The target was a SinR family protein from Jiangella, or possibly one domain of it: MAMMLVSYDAHTPGHSYDHLLDALEGFGAYWHCLDSTWLVETRMSITQVRDSLWLHMHPDDELLVVDVTGAPASWVGFTRECGDWLRDNLDRPGQT

The starting binder was an antibody Fv: VH: QVQLQESGPGLVKPSQTLSLTCSFSGFSDPFAVVIPGWIRQPSGKGLEWLAYILHDNSAYYNPSLKSRLTISKDTSKNQVSLKITSVTAADTAVYFCARIEDLVFRYWGQGTLVTVSS VL: DIQMTQSTSSLSASVGDRVTITCRASQRLKKSLAWYQQKPGKAVKLLIYYADKLQSGVPSRFSGSGSGTDYTLTISSLQQEDFATYFCQQYYTSRWTFGQGTKLEIK

Predicted starting complex, target first:
């Protein structure tokens, strides 16, 4: 299992992004406490994650996927539920 | 080695439903085949993509055939299926399954000929 | 949809020749262009993606170039096994379209 940070600018007028959101939720374990940034847990390769999300998007959009498995993480300003998920699901959480 | 293999009926009568199956082999990880798709080539004509299906089961179809196509997958069997309803002679073609990777058709099967004839 | 045009449908050449096959798109592709090799009865083979990137296992005599609307596939020294039909394909949009093909034949 790998942890992927997914960030996008999905801003093309007239394009519906409902399928993109459904795809992100379809990874099983996911975190979406920022507007356009998710964490998803997956067995897919990073390029397969990128391609499977991009095929819901428009050529004028932007998409970034980063494998953050085992990376240290620190956060501030989230609700208790959002922060608790990060502590419970990331490998190296740096904040209580 | 990555291998894809199409299986089809060979001959289908007009107005019937054409059903195709693709199986995958040579993958060490069954999740390595996450974006399967279908392409066809009518005799003496160019290639035409038909459909692909994503990890979340969202299906996308070539608009020229959209109302007649259904793609589905069975990940436990490493299989993908395509159905084309109400076939005519124009649907006579070699049908290929493929794996989409880096947004290209990176790996293809050898193709299976389907003839639509009375 | 983006139309892909291969102006030459058939090209004759000899072993050892340098061969160039061209492909033109109806709009700019930002190098989202692939080349494929097709031989009868065999699986289609990806040669080049992103206009100029060589697919793993493809001989280095194959190369791609181009940008915008004009793209080329070059075979620097033609071998016997290279006689085939070659297709370009745009993947700038997910409504993928192919060129009609260029058949490379023995002269």

The site was mostly helical, centred on target Asp51, Leu55 and His56, with Arg43, Met44 and Pro59 in flanking loops. The antibody met it with all three heavy-chain binding loops (CDRs) and light-chain CDR-L3. Binder residues are prefixed H: or L:, target residues have no prefix, and numbering is sequential along each chain. All structures and binding outcomes here were computed, so they should be read as predictions, not measurements. Each variant was compared with the baseline, the best design up to that point.

The first variant, L:Y92F + L:S94P, changed CDR-L3 residues that grazed Pro59 and Leu55, respectively. The pair was expected to weaken the complex greatly and was dropped. No reliable pose emerged, so contacts could not explain the loss, though proline may have distorted the loop.

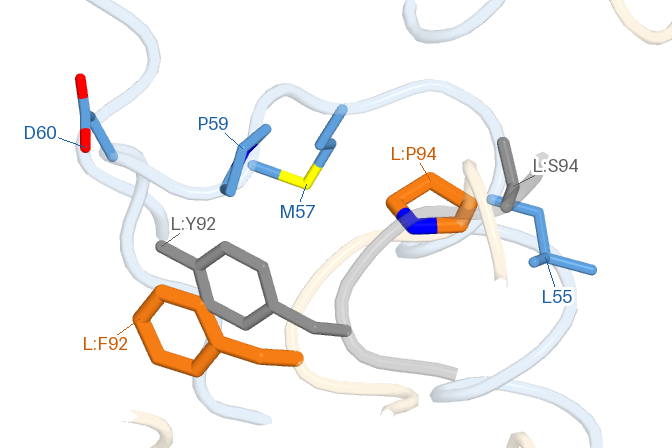
L:Y92F + L:S94P is shown near Leu55 and Pro59, with old side chains gray, new ones orange and target residues blue. Each close-up shows one of several predicted models, with close polar atoms joined by dashes; some don't hold up in repeat predictions, and the text doesn't count them.

In H:D29I + H:L54D, the old CDR-H1 aspartate brushed Arg43, and the CDR-H2 leucine rested against Leu55 and His56. Swapped into the baseline, these changes severely impaired predicted binding and were discarded. The pose was uncertain, but burying a charge against Leu55 would plausibly be costly.

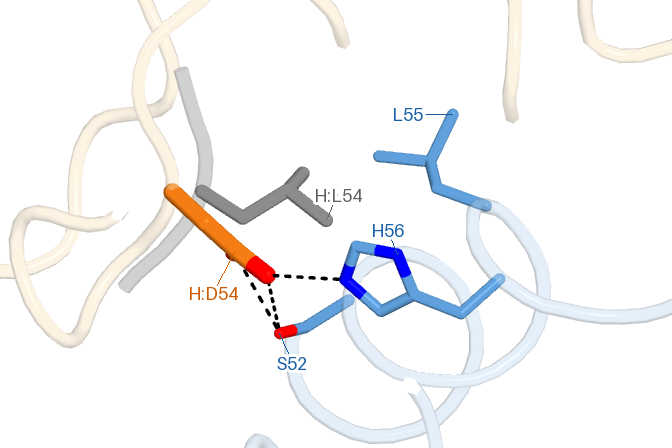
H:L54D is shown with Ser52, Leu55 and His56.

H:S58L + H:Y60T + H:R99H replaced a serine lightly touching His19 and His56, a tyrosine packed against and hydrogen-bonded to His56, and an arginine skimming Gln48. Carrying these changes, the antibody was predicted to be a weaker binder, so the baseline stood. It could not be placed confidently; threonine was perhaps too short to replace a ring against His56.

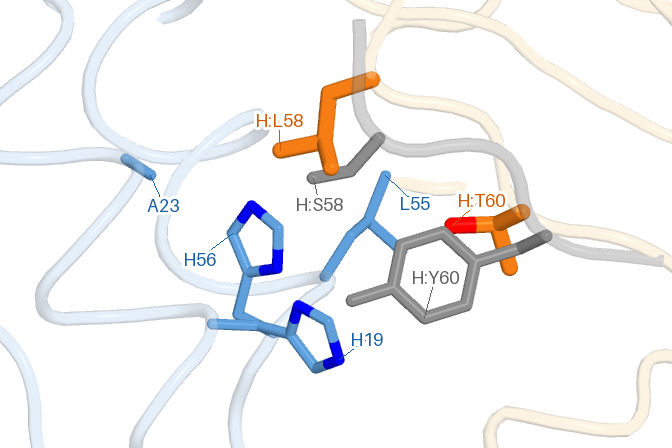
H:Y60T + H:S58L is overlaid on the baseline pose near His19 and His56.

H:V33F + L:W96Y altered a CDR-H1 valine that scarcely reached Gln48 and a CDR-L3 tryptophan lying against Leu55. Predicted binding improved greatly, and this variant became the baseline. H:Phe33 packed against Arg43 and Met44, H:Phe31 left Arg43, and H:Asp29 gained a hydrogen bond to Gln48. L:Tyr96 only grazed Leu55. The new phenyl ring probably suited the long hydrocarbon stretches of arginine and methionine, although neither change was tested alone.

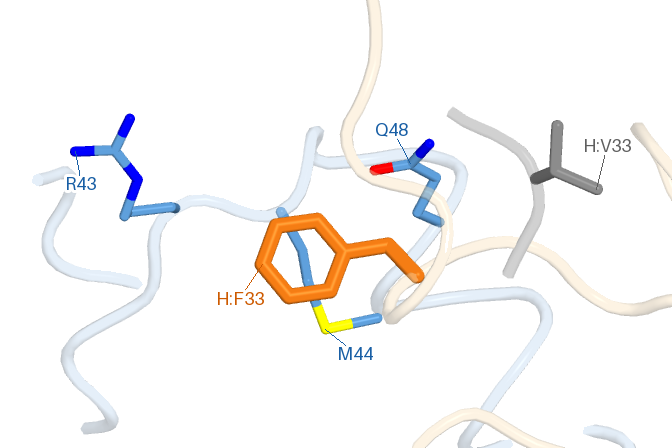
H:V33F is shown in the new pose with Arg43, Met44 and Gln48.

H:D29N + H:F33L + H:E101R changed that Gln48 partner, the ring on Arg43 and Met44, and a CDR-H3 glutamate at the edge of Asp51. The set rendered the binder far less potent in prediction and was rejected. With no dependable pose, reduced packing and the shift toward positive charge both remained possible causes.

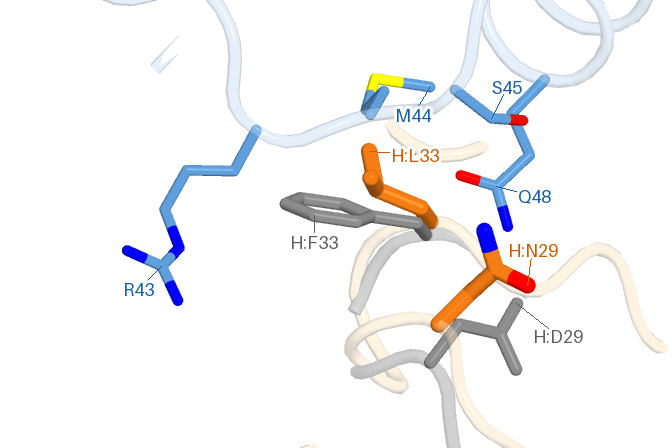
H:F33L + H:D29N is overlaid on the baseline pose near Arg43, Met44 and Gln48.

H:F33I + H:S58G replaced the same ring and the serine beside His19 and His56. With these changes, the modelled complex appeared less stable than the baseline, which was retained. H:Ile33 made no consistent contact, and H:Gly58 brushed only His56. H:Phe31 took over Arg43 and Met44 while H:Val34 met Gln48, an arrangement that apparently did not compensate.

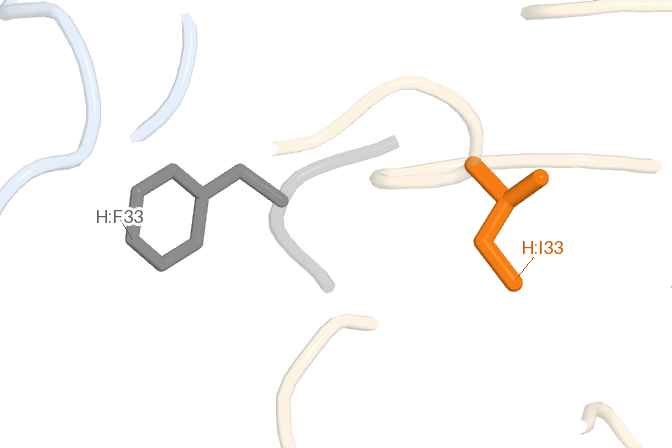
H:F33I is shown in the new pose, with no target residue close enough to draw.

H:F33L + H:Y60H again replaced the ring on Arg43 and Met44, along with the tyrosine bonded to His56. The pair was expected to weaken the complex and was set aside. H:Leu33 lost steady contact, H:Phe31 and H:Val34 stepped in as before, and H:His60 merely skimmed Leu55 and His56. The repeated rearrangement suggested that branched aliphatic side chains could not hold the ring's place.

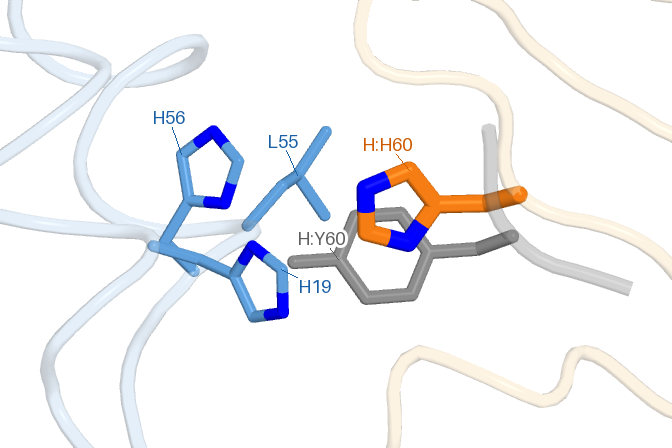
H:Y60H is shown with His19, Leu55 and His56.

H:L54Y + H:D102N changed the leucine on Leu55 and His56 and a CDR-H3 aspartate salt-bridged to Arg50. That aspartate also had a backbone hydrogen bond with Asp51, despite their like charges. Introduced into the baseline, the changes sharply impaired computed binding and were dropped. No trustworthy pose resulted; losing the salt bridge or burying the tyrosine hydroxyl could have been responsible.

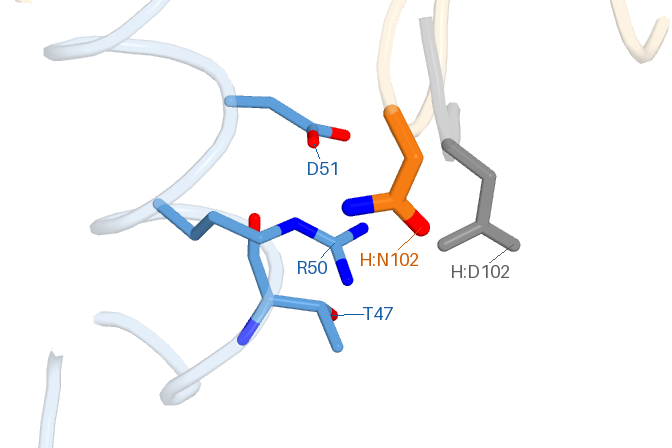
H:D102N is overlaid on the baseline pose near Arg50 and Asp51.

H:I35Y + H:Y52T + L:S94M altered an isoleucine against Asp51 and Leu55, a tyrosine against Leu55, and a serine just reaching Leu55. Carrying them, the antibody was predicted to be a much weaker binder, and the baseline stayed. Its placement was unresolved, but resizing these side chains may have spoiled the fit around Leu55.

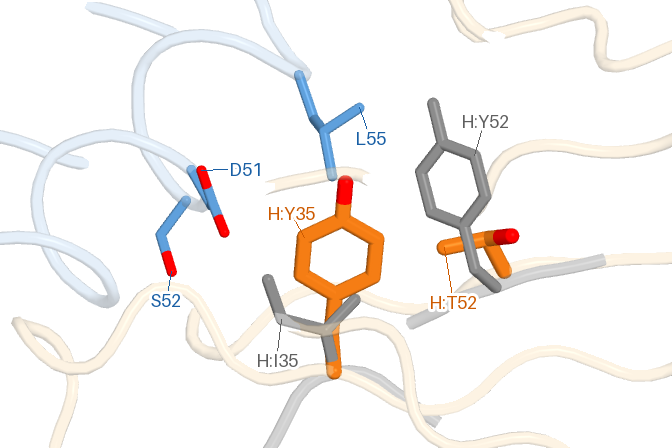
H:I35Y + H:Y52T is overlaid on the baseline pose near Asp51, Ser52 and Leu55.

H:L54F + H:D56N + H:Y60H changed the CDR-H2 leucine on Leu55 and His56, plus the aspartate and tyrosine hydrogen-bonded to His56. Modelled binding improved, making this the baseline. H:Phe54 covered Ser52 as well as Leu55 and His56, and H:Asn56 bonded to the Asp22 backbone. H:His60 lay against His56, hydrogen-bonding to it and to the Leu55 backbone. Nearby, H:His55 gained packing and a backbone hydrogen bond at Ala23, while H:Ile35 traded Leu55 for Ser52. Since H:His60 had made little contact earlier, its fit probably depended on the surrounding changes.

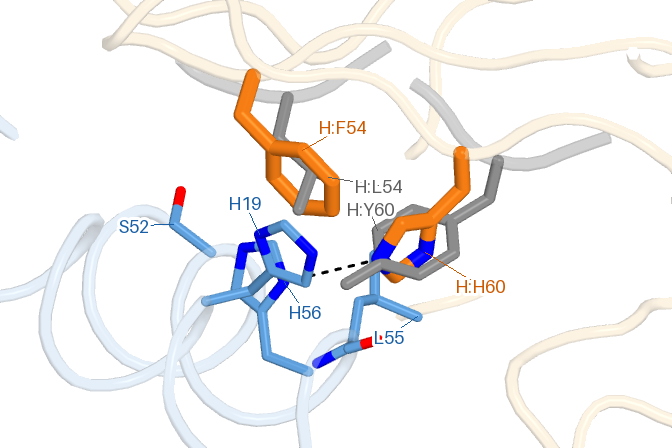
H:L54F + H:Y60H is shown with Ser52, Leu55 and His56.

H:H55V + H:N56R replaced the residues bonded to the Ala23 and Asp22 backbones; the histidine also nestled against Ala23, Phe27 and Met44. The pair made the binder far less potent by prediction and was discarded. No clear pose formed, but valine has no side-chain hydrogen bonding, and arginine may have been too long.

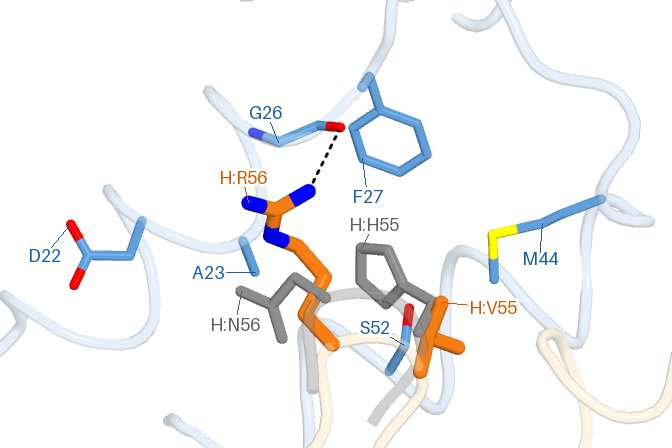
H:H55V + H:N56R is shown with Asp22, Ala23, Phe27 and Met44.

H:E101D + L:Y92A + L:S94R changed the glutamate bordering Asp51 and light-chain residues that by then rested on Pro59 and Leu55, respectively. With this set, the computed complex appeared far less stable, and the baseline held. H:Asp101 sat near the like-charged Asp51, L:Ala92 hardly reached Pro59, and L:Arg94 still met Leu55. Repulsion and lost ring packing were plausible costs, even though L:Thr93 moved against Pro59.

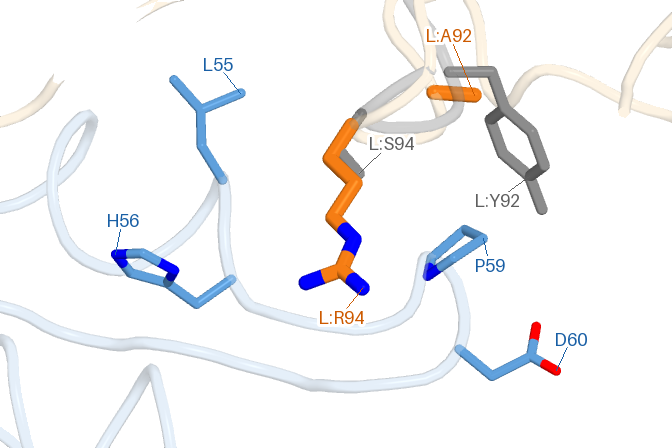
L:S94R + L:Y92A is shown with Leu55 and Pro59.

H:F54R + H:I100L + H:L103V altered residues that all pressed on Leu55. H:Phe54 also covered Ser52 and His56, while H:Leu103 met Trp54 and Asp51, with a backbone hydrogen bond to the latter. The set was expected to weaken the complex greatly and was rejected. The pose was unreliable, but added charge and altered branching may have disrupted the nonpolar cluster.

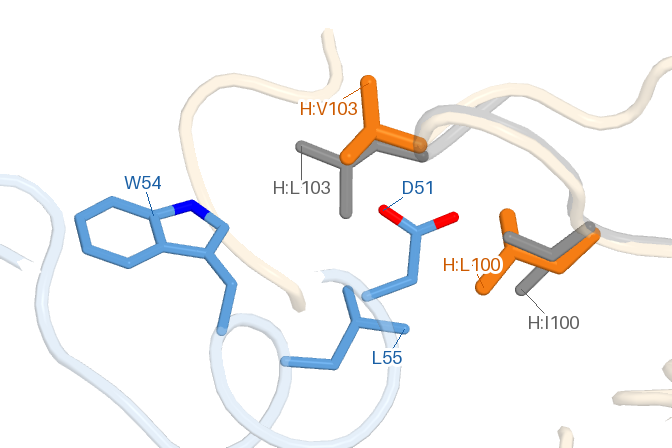
H:L103V + H:I100L is overlaid on the baseline pose near Asp51, Trp54 and Leu55.

H:N56Y + H:L103K replaced the Asp22 backbone partner and the leucine against Asp51, Trp54 and Leu55. Swapped into the baseline, the pair badly impaired predicted binding and was dropped. No settled pose showed why, though tyrosine might have been too bulky and lysine too polar.

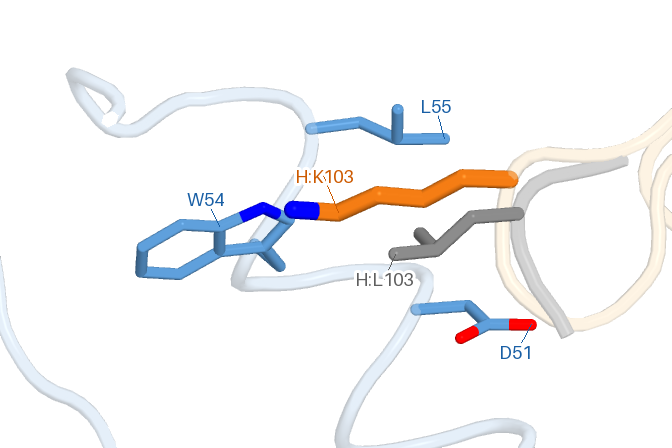
H:L103K is overlaid on the baseline pose near Asp51, Trp54 and Leu55.

H:F31I + H:V34M changed CDR-H1 residues that had no persistent target contact. Carrying them, the antibody was predicted to be a stronger binder and became the baseline. Neither new residue made steady contact, and H:His60 lost its bond to the Leu55 backbone. The contacts did not explain the gain, though an effect on loop shape was possible.

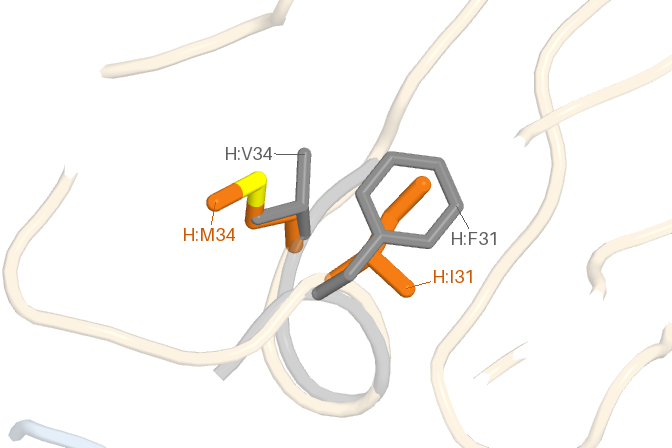
H:F31I + H:V34M is shown, with no target residue close enough to draw.

H:F54L + L:T93L replaced the ring on Ser52, Leu55 and His56 and a threonine brushing Pro59. Predicted binding worsened greatly, so the baseline remained. L:Leu93 packed against Pro59, but H:Leu54 and H:Ile35 lost Ser52. H:His55 traded Gly26 for Ser52, and H:Asn56 gave up its Asp22 bond while settling against Ala23. The ring had probably helped position CDR-H2, although the light-chain change could also have contributed.

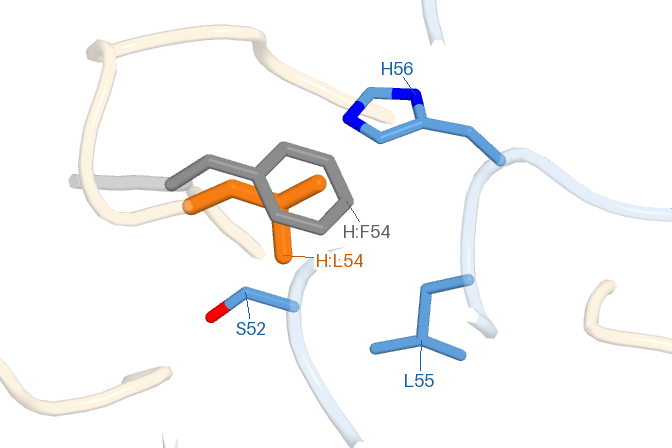
H:F54L is shown with Ser52, Leu55 and His56.

The best design overall carried H:F31I + H:V33F + H:V34M + H:L54F + H:D56N + H:Y60H + L:W96Y. It had a confidently modelled interface and was predicted to bind far better than the start.

Its sequence was: VH: QVQLQESGPGLVKPSQTLSLTCSFSGFSDPIAFMIPGWIRQPSGKGLEWLAYIFHNNSAHYNPSLKSRLTISKDTSKNQVSLKITSVTAADTAVYFCARIEDLVFRYWGQGTLVTVSS VL: DIQMTQSTSSLSASVGDRVTITCRASQRLKKSLAWYQQKPGKAVKLLIYYADKLQSGVPSRFSGSGSGTDYTLTISSLQQEDFATYFCQQYYTSRYTFGQGTKLEIK

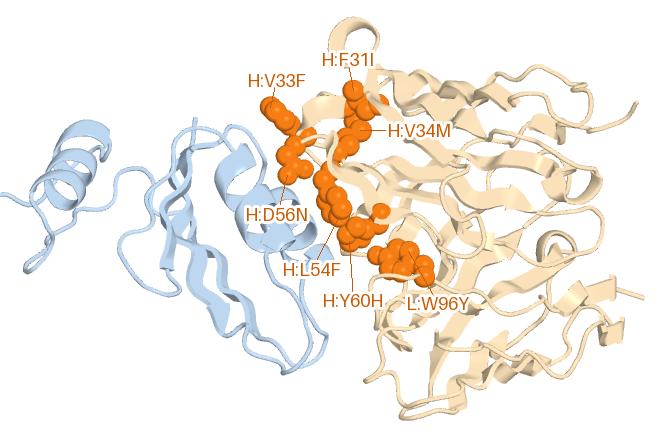
The final complex is shown with the target pale blue, the binder pale orange and side chains differing from the start as orange spheres.

The predictions favored a largely nonpolar enclosure for Leu55, built from H:Tyr52, H:Phe54, H:Ile100, H:Leu103 and L:Tyr96, with small L:Ser94 alongside. They also favored aromatic rings at H:33 against Arg43 and Met44, at H:54 reaching Ser52, and at L:92 against Pro59. Around this packing, the preferred polar residues each had a partner: H:Asp102 with Arg50, H:Asp29 with Gln48, H:His60 with His56, and H:His55 and H:Asn56 with the Ala23 and Asp22 backbones.

Predicted binding fell in variants with charge at H:54 or H:103, aliphatic replacements for those aromatic rings, loss of the Arg50 salt bridge, or proline at L:94. Because every variant combined changes, these preferences remained inferences about individual positions.